Client: The target is a polymer-forming cytoskeletal family protein from Vibrio.

Target sequence: MKHFTFCLLLLASFGATSGTITINGKTYTGNNVIVNNGVNGSIIIDGNNRVVGDATEINIQVTGNINSLNVTSCHTCIVNGSVGTVESTSGDVQVGDVSGNVTTVSGDVHAHRIEGDVSSVSGDIRQ

Starting minibinder: SLFRMRILKFSKILLEITEAMVEGKLTEEIKKEFERLHNELTDDEKEYFKQEVKKAPKDVPKAIEVAKELIEEFA

Modelled complex:
Amino acid sequence: MKHFTFCLLLLASFGATSGTITINGKTYTGNNVIVNNGVNGSIIIDGNNRVVGDATEINIQVTGNINSLNVTSCHTCIVNGSVGTVESTSGDVQVGDVSGNVTTVSGDVHAHRIEGDVSSVSGDIRQ
Amino acid sequence: SLFRMRILKFSKILLEITEAMVEGKLTEEIKKEFERLHNELTDDEKEYFKQEVKKAPKDVPKAIEVAKELIEEFA
């Protein structure tokens, strides 16, 4: 009985991270966010496709901590919290602490602190 | 020339990583190869790519077209 309870508590700890993701006024929860401002303006949160409608501009704000942020393009992308990894093609992103790597092609990334490696072709990565 | 080969290799990985990021299929293998080939460029070559990518609008389809044009030019 007791070590079954202990094992369950450890499993619950793995699933404790979740951010609140607001995209063009609609709110979701999740840990892994992919923002694709290409055709259809689609967003993928934890492998689930979330359609944001026919918006010409994607504005995303995250409250809390998330594991990953992958941005193709966005008008504003702000994480009020920490992120595990940040990947941007052309979206400009503002985040708190990044515990892993930041990779960008042309998007600018402003982070409070980046603990991992940074790679960029033409994006500015500031901390 | 060695210059043309470095430019061609990096243009190809730039296209690959950009497409993978757009599709949400970026892997650690692709990131490590991107970083490796970027680090093989000279400082002048890095600046060349930085300026070429900056000329493109920050629209993903345009960035892909820039990479394809560089591949054709340096093939």

Consultant: Every structure and binding effect discussed here is computed, not measured.

Client: What happens with L to K at position 14 of the binder, plus D to T at position 59?

Consultant: This mutant is predicted to bind worse. L14, on helix 1, rests against target V105, while loop residue D59 has no lasting contact. The mutant cannot be placed reliably on the target. A charge beside valine is a plausible cost, but the two swaps are not separated.

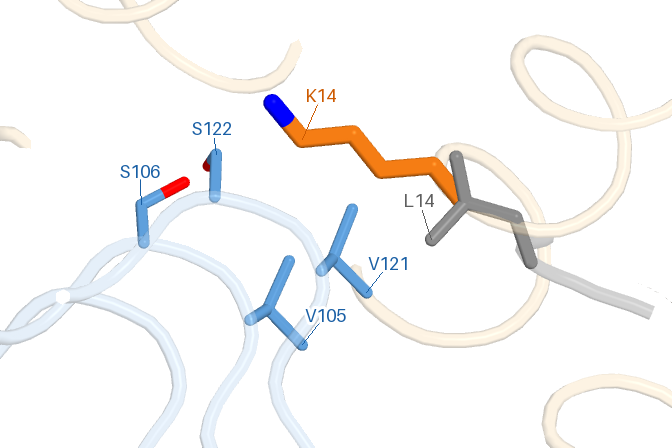
L to K at position 14 near target V105 and V121, with the old side chain gray, the new one orange and target residues blue. The close-ups each come from a single predicted structure, whose polar contacts are dashed; the text counts only contacts that most of the models share.

Client: And V to F at position 60?

Consultant: Predicted binding is about the same. This helix 4 residue trades target T89 for T72, so the larger ring seems only to relocate a contact. Valine stays.

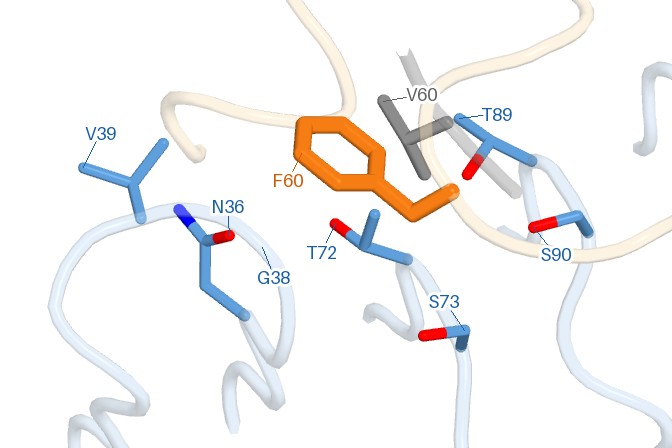
V to F at position 60, with target T72 and T89.

Client: How about M to L at position 21 with K to M at position 50?

Consultant: The pair is predicted to bind worse. M21, on helix 1, lies across target E87, S88 and T89, and K50, on helix 3, meets target V121 and S122. With no dependable model of the mutant complex, neither swap can be singled out.

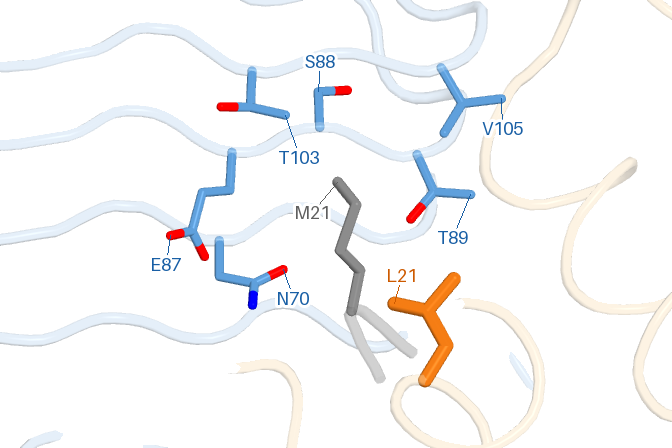
M to L at position 21, overlaid on the earlier design's pose, with target E87, S88 and T89.

Client: What about M to V at position 21 alone?

Consultant: It too is predicted to bind worse, and its placement is uncertain. Short, branched valine probably cannot follow target E87 through T89 as flexible methionine does. The starting sequence remains the working design.

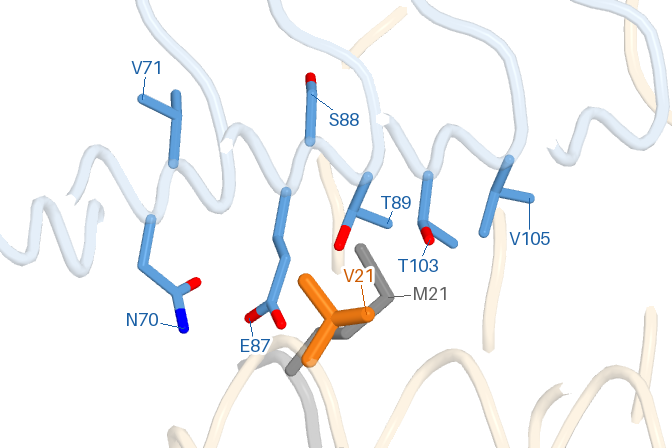
M to V at position 21, with target E87, S88 and T89.

Client: What does E to R at position 35 do?

Consultant: This mutant is predicted to bind far better and becomes the working design. On helix 2, glutamate's hydrogen bond to target S119 gives way to arginine packing against that serine, and binder K54 gains contact with target S122. A long, positive side chain may suit a surface with acidic D117 nearby.

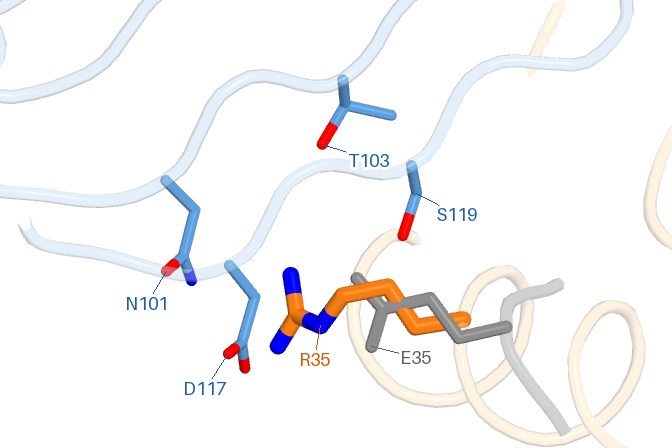
E to R at position 35, with target N101, D117 and S119.

Client: And V to S at position 53?

Consultant: Predicted binding is far worse. V53, on helix 3, sits against target V121 and S122, which serine only grazes, suggesting that nonpolar cover matters here. Binder M21 also loses target T103, and binder E28 comes near the like charge of target E87.

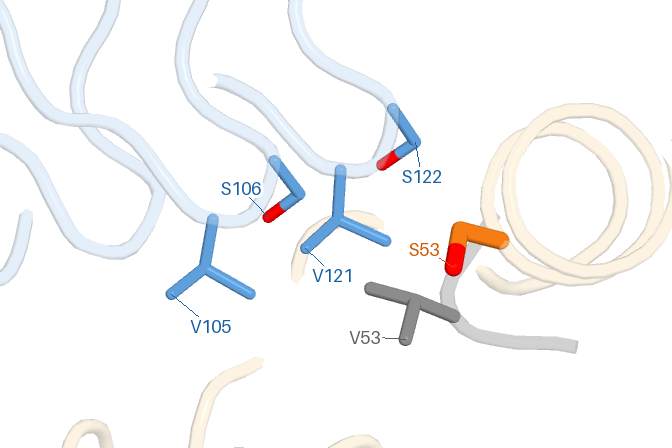
V to S at position 53, with target V121 and S122.

Client: How does I to F at position 17 fare?

Consultant: It is predicted to bind far better, and the working design takes it on. Isoleucine on helix 1 hardly reaches target T103, whereas phenylalanine covers target E87, T89, T103 and V105, apparently filling a gap. Binder M21 gains target N70 and V71, and binder V22 gains target V39, although M21 and binder F34 give up other contacts.

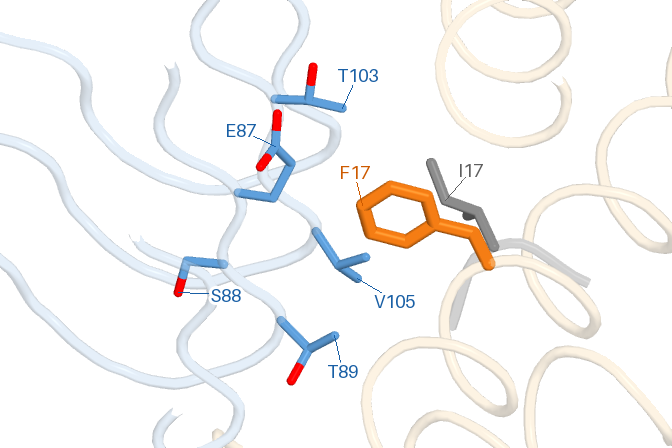
I to F at position 17, with target E87, T89, T103 and V105.

Client: What about L to I at position 14?

Consultant: Little changes in predicted binding, so leucine stays. Isoleucine leaves target V105 and only brushes V121, while binder V22 loses target V39. Those contacts seem dispensable here.

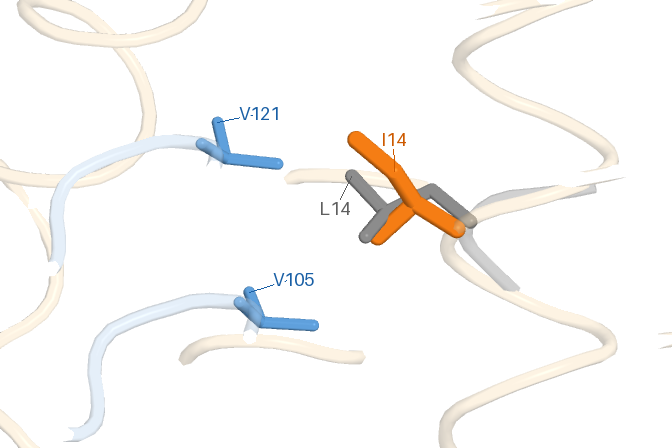
L to I at position 14, with target V105 and V121.

Client: And T to Y at position 18 together with K to W at position 50?

Consultant: That mutant is predicted to bind far worse. T18, on helix 1, lightly touches target T89 and V105, and binder K50 lies against target V121 and S122. The large rings may crowd the interface, but no reliable arrangement emerges to show which is at fault.

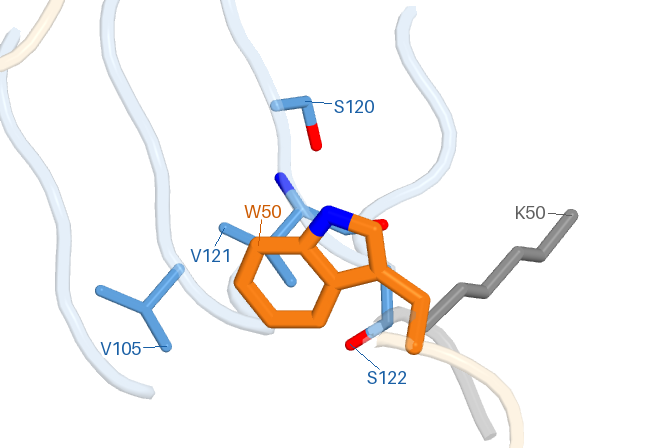
K to W at position 50, overlaid on the earlier design's pose, with target V121 and S122.

Client: What comes of L to G at position 26 with D to S at position 59?

Consultant: Together these loop swaps make predicted binding far worse. Glycine loses leucine's packing on target E87, while either residue at 59 merely skims target S90. Binder F17, M21 and V22 also shed contacts. L26 may brace that patch, though its effect is not isolated.

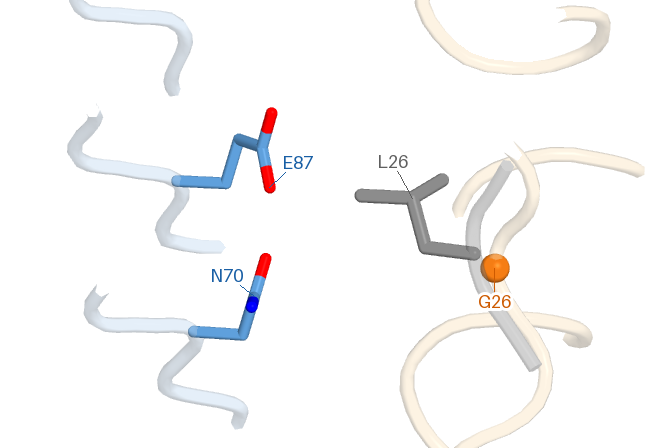
L to G at position 26, with target N70 and E87.

Client: And R to K at position 35?

Consultant: With lysine, the design is predicted to bind worse. Arginine now rests on target N101. Lysine instead forms a salt bridge with target D117, and binder H38 loses its hydrogen bond to target S119. Positive charge alone seems insufficient, so arginine's broad, flat tip may matter.

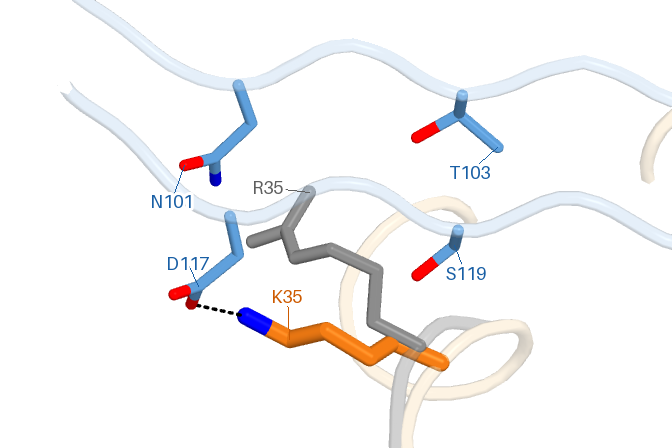
R to K at position 35, with target N101, D117 and S119.

Client: What does F to S at position 17 do?

Consultant: The mutant is predicted to bind far worse. Serine keeps none of the ring's contacts with target E87, T89, T103 and V105, and packing by binder M21 and V22 recedes. New contacts elsewhere do not appear to compensate. As with isoleucine, the side chain is probably too small.

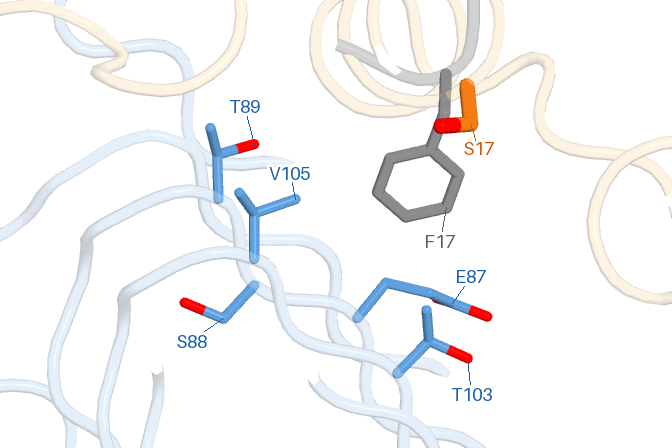
F to S at position 17, with target E87, T89, T103 and V105.

Client: How about L to V at position 14 plus M to D at position 21?

Consultant: Binding is predicted to be far worse. Binder L14 touches target V105, and binder M21 spans target N70, V71 and E87 through T89, but the mutant has no trustworthy placement. Aspartate might repel E87, and the shorter valine could contribute too.

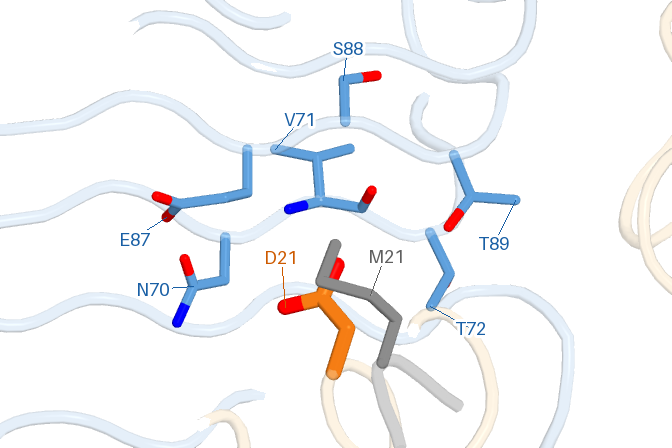
M to D at position 21, with target N70, V71 and E87.

Client: And F to M at position 49 with P to G at position 57?

Consultant: This pair is predicted to bind better, and both swaps enter the working design. Position 49, on helix 3, only grazes target V121 either way. In the loop, proline has no stable contact, whereas glycine makes a backbone hydrogen bond to target S106. Binder K58 gains packing and a backbone hydrogen bond with target S90, while binder V53 loses target S122. A freer loop may settle more closely, but neither swap earns sole credit.

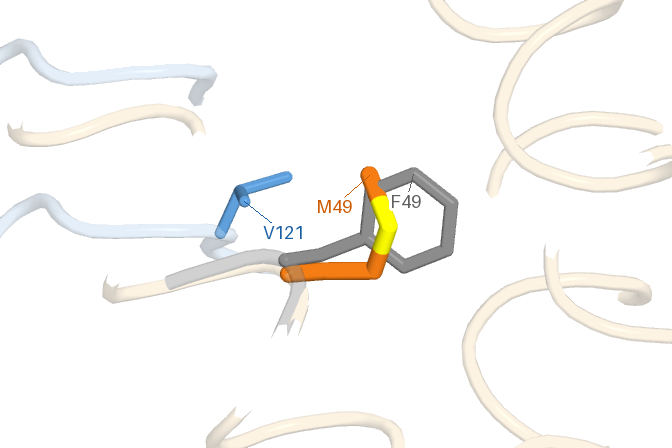
F to M at position 49, with target V121.

Client: What about G to K at position 57?

Consultant: It is predicted to bind about equally well, so glycine stays. Binder positions 57 and 58 both lose hydrogen bonds to target S106, while binder R35 gains target S119. The preceding improvement therefore seems not to require glycine itself or those bonds.

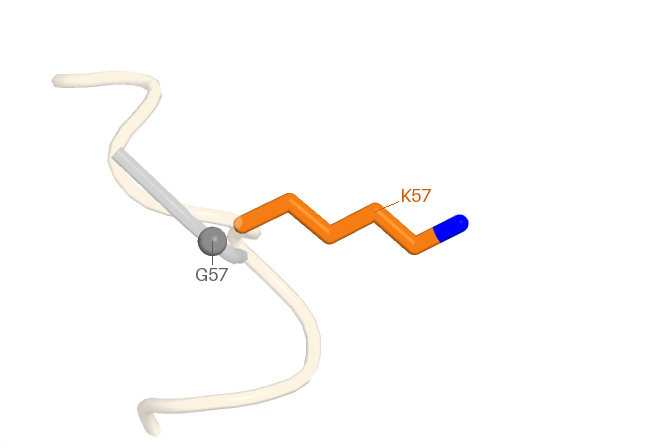
G to K at position 57, with no target residue close enough to draw.

Client: And N to A at position 39?

Consultant: Predicted binding holds steady. This helix 2 asparagine scarcely meets target S119, so little seems lost when alanine falls out of reach. Binder V53 regains target S122, and the swap is not kept.

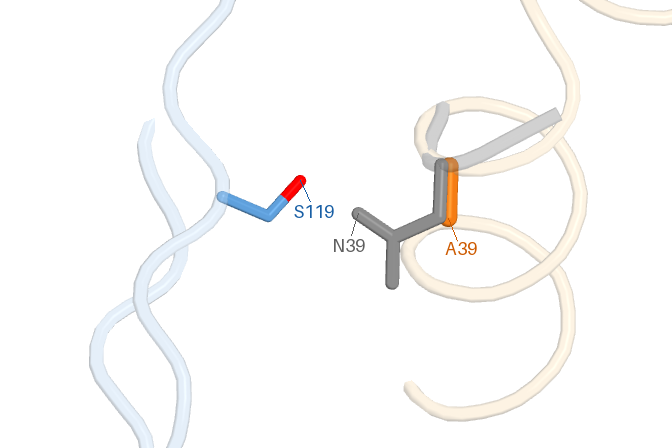
N to A at position 39, with target S119.

Client: How does M to H at position 21 fare?

Consultant: The histidine mutant is predicted to bind worse. It covers much the same patch as methionine, trading a backbone hydrogen bond to target T72 for a hydrogen bond to target T89. Binder F17 loses target E87 and binder V60 loses target T72, while F34 and V53 of the binder gain contacts. These mixed changes do not clearly explain the result.

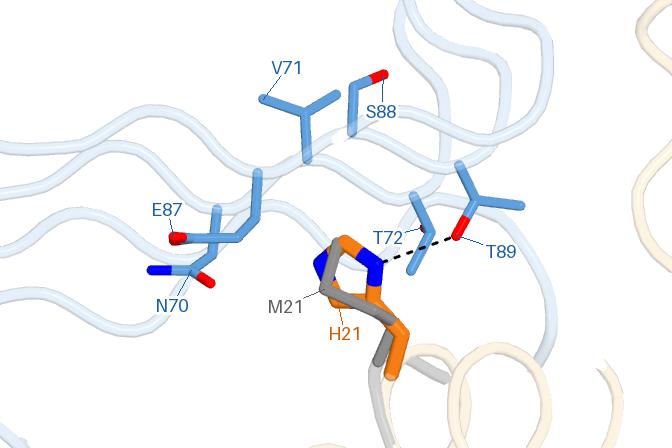
M to H at position 21, with target N70, T72, E87 and T89.

Client: And K to R at position 50?

Consultant: There is no real change in predicted binding, and lysine stays. Both side chains lie against target V121 and S122, so either long, positive residue seems to serve.

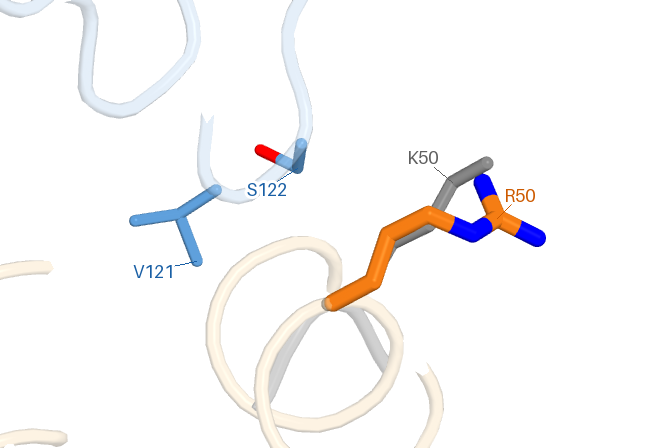
K to R at position 50, with target V121 and S122.

Client: Which design is best overall?

Consultant: The one carrying I to F at position 17, E to R at position 35, F to M at position 49 and P to G at position 57. It is predicted to bind far better than the start, with a confidently modelled interface.

Its sequence: SLFRMRILKFSKILLEFTEAMVEGKLTEEIKKEFRRLHNELTDDEKEYMKQEVKKAGKDVPKAIEVAKELIEEFA

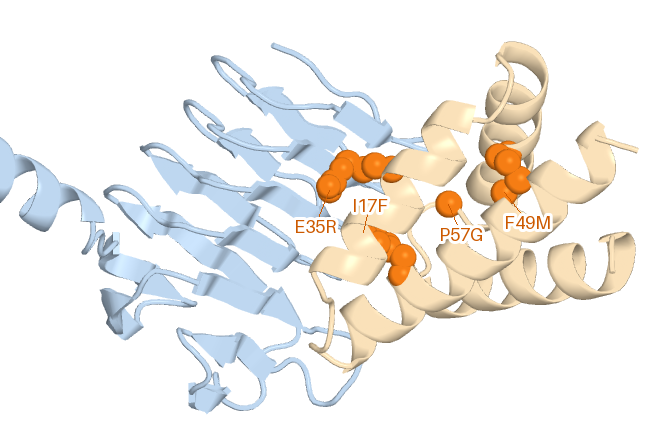
The final complex, with the target pale blue, the binder pale orange and side chains that differ from the start as orange spheres.

Client: What does this target want from a binder?

Consultant: The predictions favor close packing across its strands and neighboring loops. On the binder, that means an aromatic ring at 17 over target T103 and V105, flexible methionine at 21 beside target N70 and E87, and arginine at 35 near target N101. They also favor nonpolar V53 and lysine or arginine at 50 against target V121, and probably leucine at 26. Binder M49 and G57 are supported only as a pair. Binder K58 forms salt bridges with target D92 and D108, though no swap tests it.

The predictions argue against serine at 17 or 53, valine or histidine at 21, and glutamate or lysine at 35. Less certainly, because the swaps come in pairs, they discourage lysine at 14, aspartate at 21, glycine at 26 and bulky rings at 18 and 50.